Student: The target is immunity protein 8 of a polymorphic toxin system, from Pseudomonadota. Its site spans strands and loops bearing hydrophobic and charged side chains.

The target sequence is: MHLEIKSIFSIELDKEEEPESPKCCCVSIRAQIGIRGKEASEQFNFYAITPEFLLEYPEVRWGRGYLLLPEFSWNEVERMLEKLISGISASSWEDAALRLNSYLEWEFDNYQSVDR

The starting 68-residue minibinder is: MMEYYLNKIVDDMYEQYGINKEKVKIAAEEAYEKFKHLNLPDREIARMIFYRVDRYFQDDIYEYKKKR

Predicted structure:
């Protein structure tokens, strides 16, 4: 099973836009991830955050859902996400999604459909 | 500006899932009414709105993705 990033989006940035302070920022990211060769995808959310931002705006929280990088760039965010998904070895999509959920926030985490 | 962010949310939900733009706009504005009293930057409020909109349409999104 080979995973693929189908799209990547941030409410805070226009296409290919960089933040005003790439060394001090926290940017929310929404990625559609699916299986290579299939149209289907599911959404995984995370934040790209810099250590300088944490020093300026300290908060206490668990670290899941955060990509730490010294300086924001779309190239680095995409490279790291590609590295994560290329390392996933799973026998089913649900298993892959659960493994991704250890790093990111899966849109259907704890979701319960009436028909299930 | 908040209107800019609301339009991005509406367009994304339509482009990704085909969800009616007016329905998304209503849900996003309702979420904004809940969050507008917070003393936060518009971009942070927009994140919260988007998350709430995702949850509001989660059944529709699930059904859309299940068919694909």
């Amino acid at each position: 099973m080979h995973l693929e990033i189908k799209s990547i989006f941030s409410i805070e940035l226009d296409k290919e836009e960089e933040p005003e302070s790439p060394k001090c920022c926290c940017v929310s990211i929404r990625a559609q991830i699916g299986i290579r060769g299939k149209e289907a995808s599911e959404q995984f959310n995370f934040y790209a955050i810099t250590p300088e931002f944490l020093l300026e705006y300290p908060e206490v929280r668990w670290g899941r859902g955060y990509l730490l990088l010294p300086e924001f760039s779309w190239n680095e965010v995409e490279r790291m996400l590609e590295k994560l998904i290329s390392g996933i070895s799973a026998s089913s999509w649900e298993d892959a999604a659960l493994r991704l959920n250890s790093y990111l926030e899966w849109e259907f985490d704890n979701y319960q459909s009436v028909d299930r | 500006m908040m209107e800019y962010y609301l339009n991005k949310i509406v367009d994304d939900m339509y482009e990704q899932y085909g969800i009616n733009k007016e329905k998304v706009k209503i849900a996003a504005e309702e979420a904004y009414e809940k969050f507008k009293h917070l003393n936060l930057p518009d971009r942070e409020i927009a994140r919260m709105i988007f998350y709430r909109v995702d949850r509001y349409f989660q059944d529709d999104i699930y059904e859309y993705k299940k068919k694909r």

How do they meet?

Tutor: Mainly through binder helices 1 and 3. All structures and binding outcomes here are predicted, not measured. Each variant is compared with the template, the best design so far.

Student: Binder Q58, in helix 3, touches target F108 and Y111 and hydrogen-bonds to the E107 backbone. Following Q58I, how does binding compare?

Tutor: It is predicted to be better, so this becomes the template. Isoleucine keeps both aromatic contacts and, being nonpolar, probably suits them better. Binder R55 takes over the backbone bond.

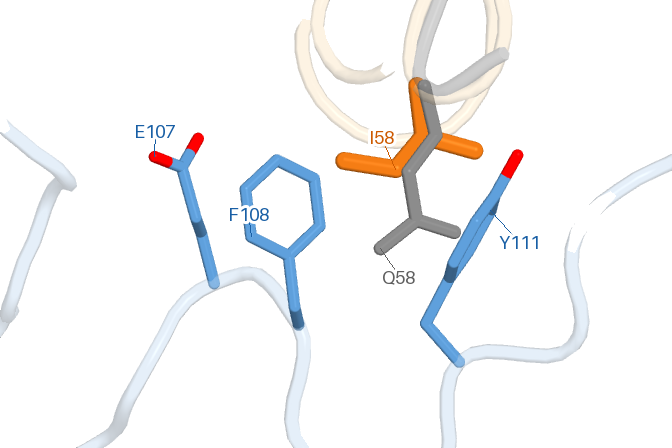
Q58I beside target E107, F108 and Y111, with the old side chain gray, the new orange and target residues blue. Each close-up shows one of several predicted models, with close polar atoms joined by dashes; only those that persist from model to model count as bonds in the text.

Student: Binder Y4 bonds to target D14, I9 grazes I11, K65 engages Q32, S41, E42, E107 and F108, and R68 meets E39 and A40. Briefly: Y4K+I9M+K65R+R68Q and binding?

Tutor: Greatly impaired, in the prediction. Position 4 loses its hydrogen bond, R65 loses target Q32 and S41, and helix 1 loosens around target I11. No single swap can be blamed.

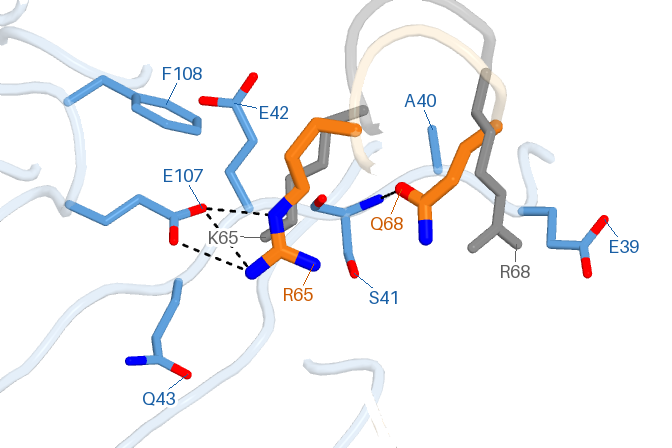
K65R+R68Q near target E39, S41, E42 and E107.

Student: Binder R55 bonds to target E107, I58 and Y62 cover F108 and Y111, and R68 pairs with E39. Does R55Y+I58K+Y62T+R68Y hold the target more firmly?

Tutor: No, it is predicted to hold far less firmly, with no reliable placement. Losing hydrophobic cover over the two rings is a plausible cause.

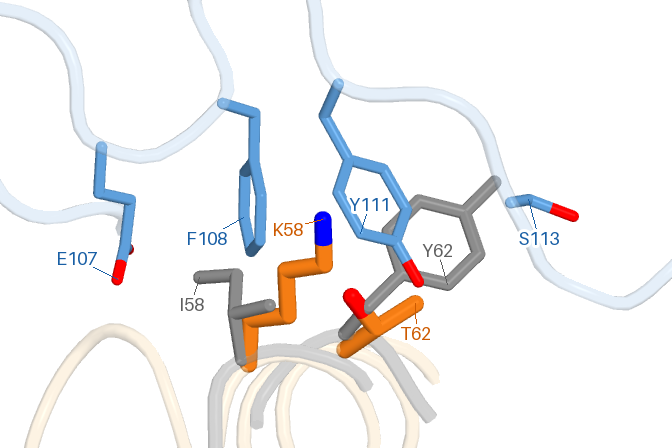
I58K+Y62T overlaid on the template's pose, near target F108 and Y111.

Student: Binder D59, in helix 3, hydrogen-bonds to target Y111. Weaker or stronger with D59A?

Tutor: Weaker, as modelled. Alanine only brushes Y111, and its side chain cannot accept a hydrogen bond.

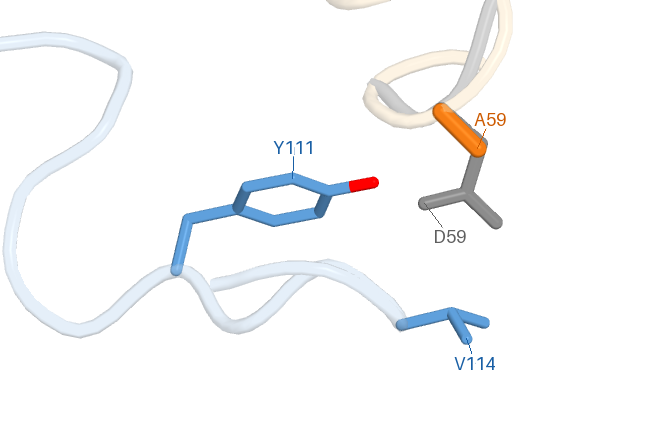
D59A beside target Y111 and V114.

Student: And following D59V, which replaces that same partner of target Y111, how does the binder compare?

Tutor: It is expected to bind worse. Valine also scarcely reaches Y111, suggesting that nonpolar bulk cannot replace the polar contact.

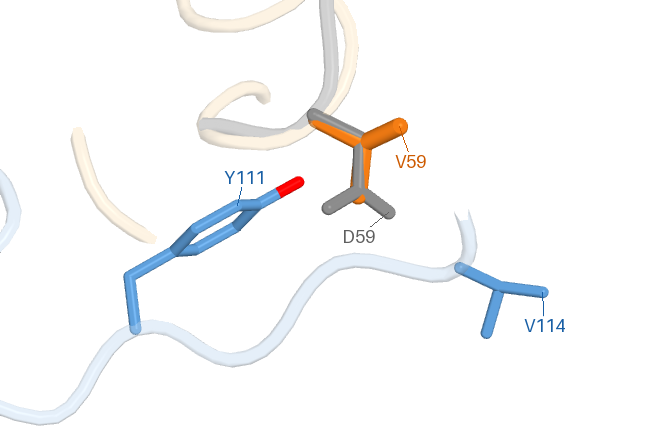
D59V beside target Y111 and V114.

Student: Binder Q16 and K65 bond to target Q32, I61 skims E107 and F108, and Y62 rests against F108, Y111 and S113. What does Q16E+I61M+Y62W+K65R do to binding?

Tutor: It severely impairs predicted binding, leaving no trustworthy pose. Larger side chains at 62 and 65 may fit poorly, but neither swap is isolated.

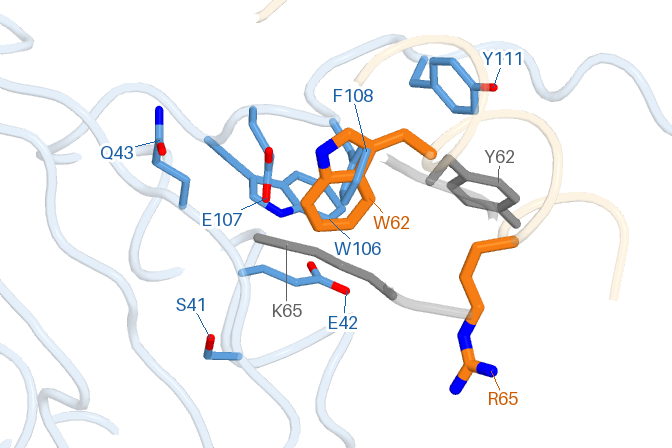
Y62W+K65R overlaid on the template's pose, near target S41, E107, F108 and Y111.

Student: Binder D12, in helix 1, hardly reaches target F9 and R30. I'm curious whether D12Y leaves the target bound more firmly.

Tutor: Yes, more firmly in the prediction, and it joins Q58I in the template. Tyrosine lies against target F9 and R30 and hydrogen-bonds to Q32 and Q43. Its ring and hydroxyl apparently span a gap that aspartate cannot, although binder Q16 and D54 each lose a hydrogen bond.

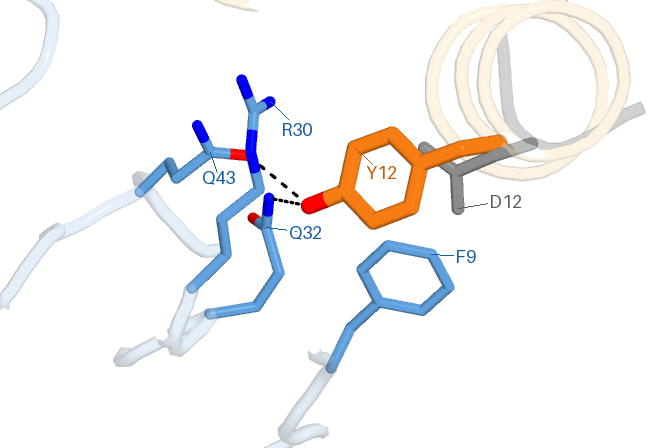
D12Y among target F9, R30, Q32 and Q43.

Student: Binder Y4 bonds to target D14, I58 and Y62 cover F108 and Y111, and R68 touches A40. Weaker or stronger with Y4H+I58F+Y62V+R68W?

Tutor: Weaker, as computed. The new residues keep most partners, but V62 misses target S113, and binder R55, D59 and K65 lose polar links to target E107 or Y111. Helix 3 may sit less snugly.

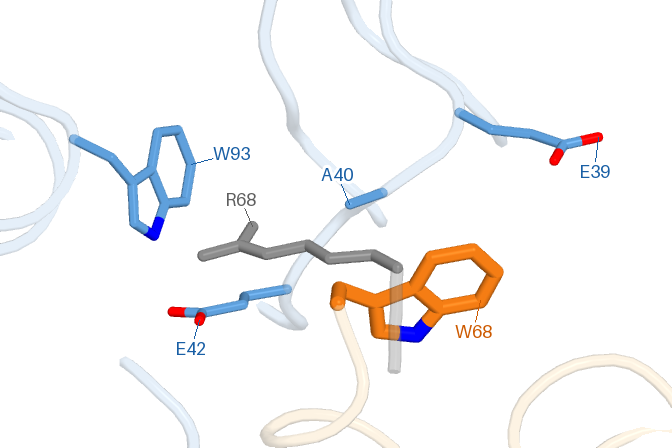
R68W near target E39, A40, E42 and W93.

Student: Binder K8 lies across target F9 and I11, bonds to the S10, I11 and L13 backbone, and pairs with D14. Binder Y51 grazes target R30 and E105, D59 bonds to Y111, and R68 touches A40. How does K8D+Y51E+D59E+R68K compare?

Tutor: It is predicted to bind far worse. D8 retains only a faint touch on target I11, while E51 gains a bond to target Y47 and K68 a salt bridge to E39. Replacing lysine's network with a negative charge beside an acidic loop probably outweighs those gains.

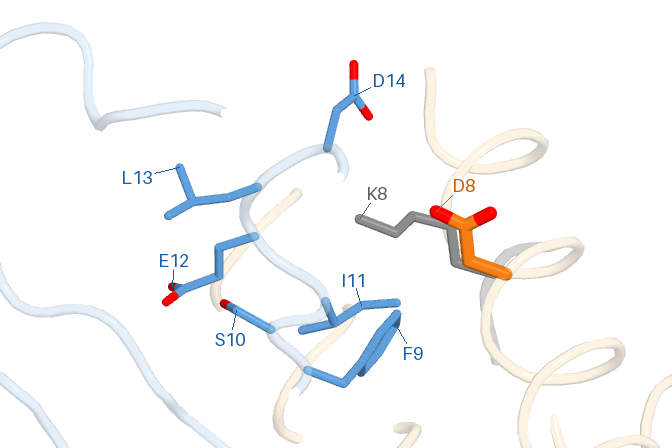
K8D beside target residues F9 through D14.

Student: Binder Y4, Y5 and K8 hold that loop, while R47 pairs with target E12, bonds to the C26 backbone and touches S28 and Y47. Briefly: Y4E+Y5Q+K8S+R47S and binding?

Tutor: Predicted binding drops sharply. The three helix 1 positions lose nearly all contact, and S47 has just a bond to target S28. Removing two positive charges likely suits this acidic surface poorly.

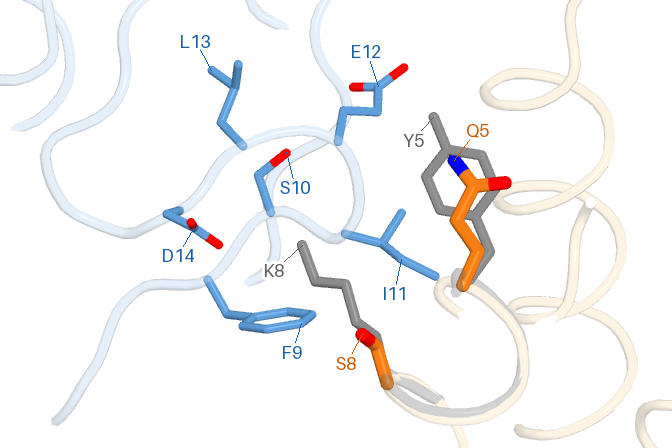
Y5Q+K8S beside target residues F9 through D14.

Student: Binder R68, at the tail, touches target A40. Does R68Q alone give a firmer hold?

Tutor: No, the modelled hold is about as firm, so the template stays. Glutamine keeps target A40 and bonds to the S41 backbone, while binder K65 trades its E107 salt bridge for another S41 bond. These changes may cancel.

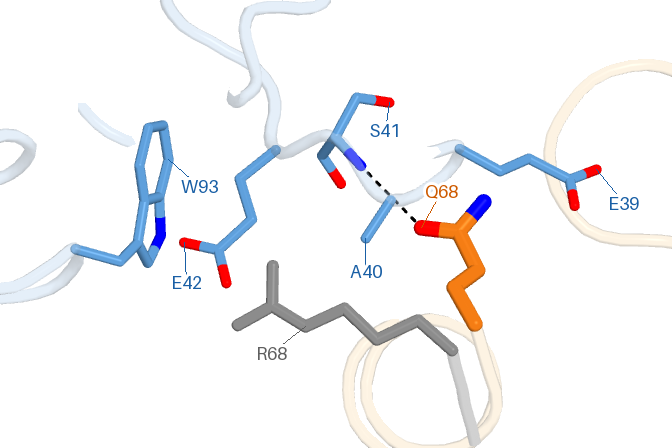
R68Q near target E39, A40 and S41.

Student: Binder K8 and R47 grip the target's acidic loop, A46 grazes I11, and R68 touches A40. Weaker or stronger with K8V+A46M+R47S+R68F?

Tutor: Weaker, by prediction. M46 settles against target I11 and F68 against E39 and A40, but that seemingly cannot repay the salt bridges and backbone bonds lost at 8 and 47.

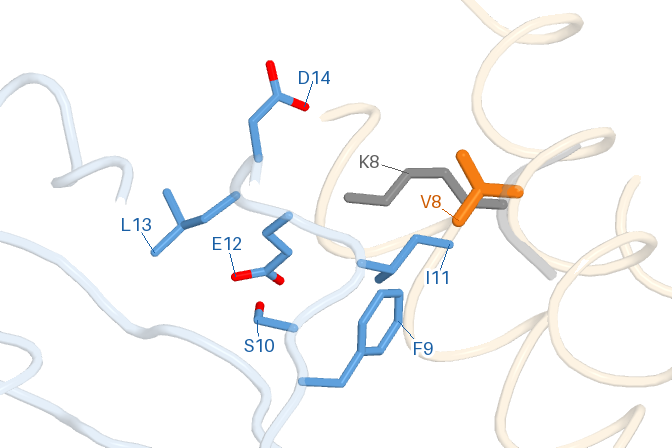
K8V beside target residues F9 through D14.

Student: Binder F50 nestles against target F9, I11 and R30, D59 and Y62 meet Y111, and K65 engages Q32, S41 and E107. Following F50M+D59N+Y62Q+K65L, how does binding compare?

Tutor: It is predicted to be far worse, with no dependable pose to inspect. Losing two aromatic rings and lysine's polar bonds could all contribute.

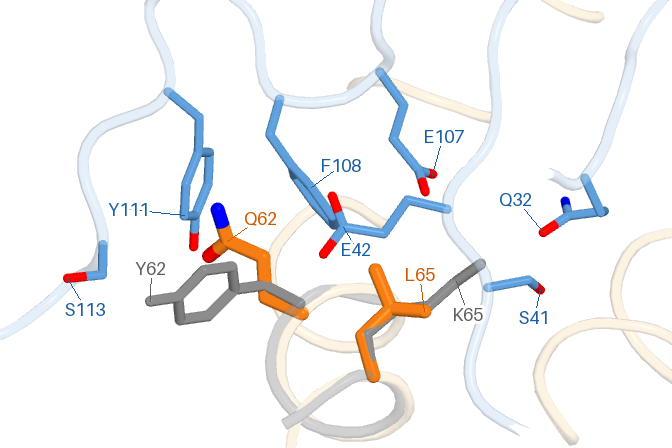
Y62Q+K65L overlaid on the template's pose, near target Q32, S41, F108 and Y111.

Student: Binder E44 has no lasting contact, Y51 skims target R30 and E105, D54 pairs with R30, and R68 touches A40. What does E44I+Y51D+D54E+R68Q do to binding?

Tutor: It improves predicted binding, and all four swaps enter the template. D51 and E54 both form salt bridges with target R30, E54 bonds to Q43, and Q68 to the S41 backbone. I44 stays clear, while binder R43 gains a salt bridge with target E12. Since R68Q alone changes little, the acids around R30 are a plausible, though unisolated, explanation.

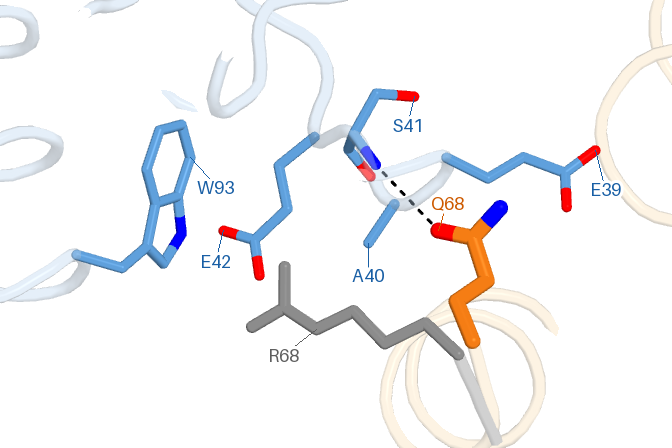
R68Q near target E39, A40, S41 and E42.

Student: Binder F35, in helix 2, makes no consistent target contact. Is the target held more firmly with F35H?

Tutor: No, about as firmly in the model. Histidine also stays off the interface, and the template keeps F35.

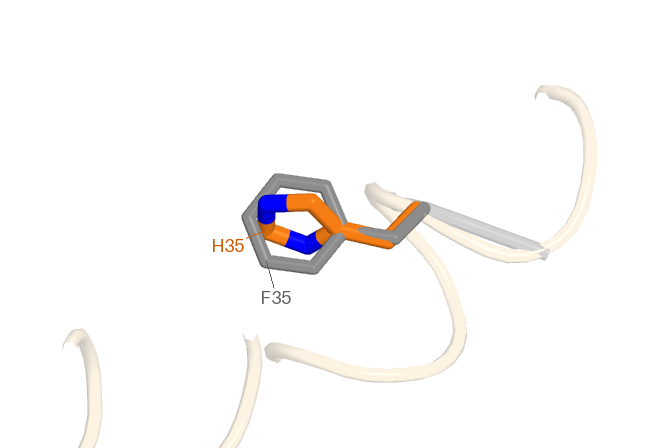
F35H, with no target residue close enough to draw.

Student: Binder Y14, in helix 1, also lacks a stable target partner. Weaker or stronger with Y14H?

Tutor: Neither, as predicted, presumably because histidine finds no partner either. The swap is not kept.

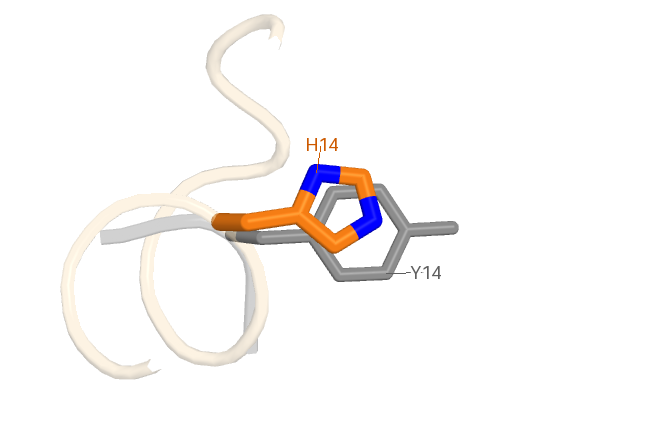
Y14H, with no target residue close enough to draw.

Student: Binder Q16, in helix 1, leans on target Q32. How does Q16L compare with the template?

Tutor: It is expected to bind comparably and is not kept. Leucine leans on Q32 too, so this contact apparently needs no amide.

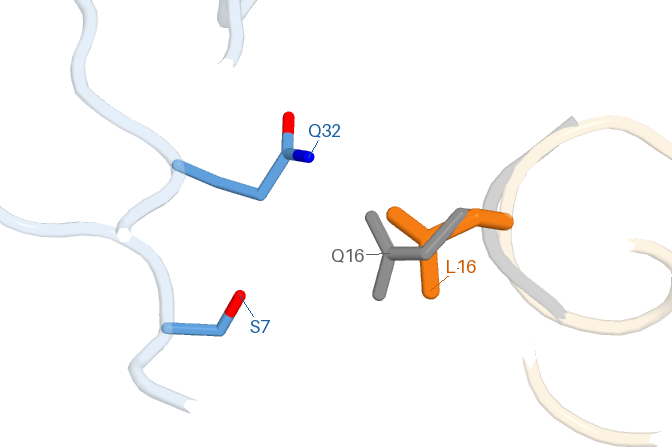
Q16L near target S7 and Q32.

Student: Which design is best overall?

Tutor: The one carrying D12Y+E44I+Y51D+D54E+Q58I+R68Q, predicted to bind far better than the start, with a confidently modelled interface.

Its sequence is: MMEYYLNKIVDYMYEQYGINKEKVKIAAEEAYEKFKHLNLPDRIIARMIFDRVERYFIDDIYEYKKKQ

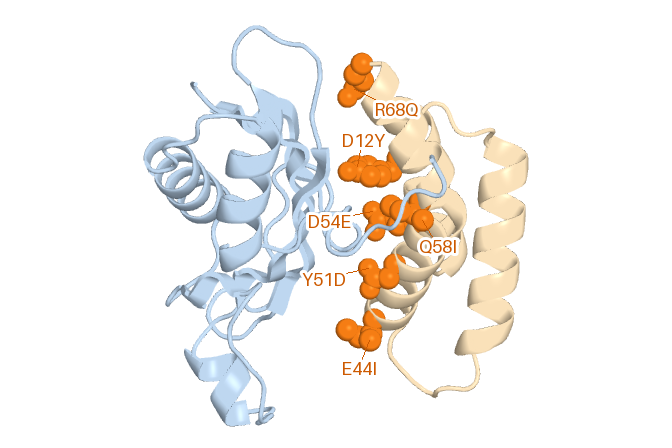
The final complex, with the target pale blue, the binder pale orange and side chains differing from the start as orange spheres.

Student: What does this target want from a binder?

Tutor: The predictions favor positive binder residues K8, R43 and R47 at the target's E12 to D14 loop, and acids at 51 and 54 around target R30. They favor aromatic Y12 and F50 against target F9, with the tyrosine also bonding to Q32 and Q43. Further along, binder I58 and Y62 give hydrophobic cover to target F108 and Y111, D59 hydrogen-bonds to Y111, and K65 reaches Q32 and S41.

Binder positions 14, 16, 35 and 68 tolerate the single swaps tried. The predictions argue against alanine or valine at 59 and, on evidence from combined swaps only, against replacing K8, R47, Y62 or K65.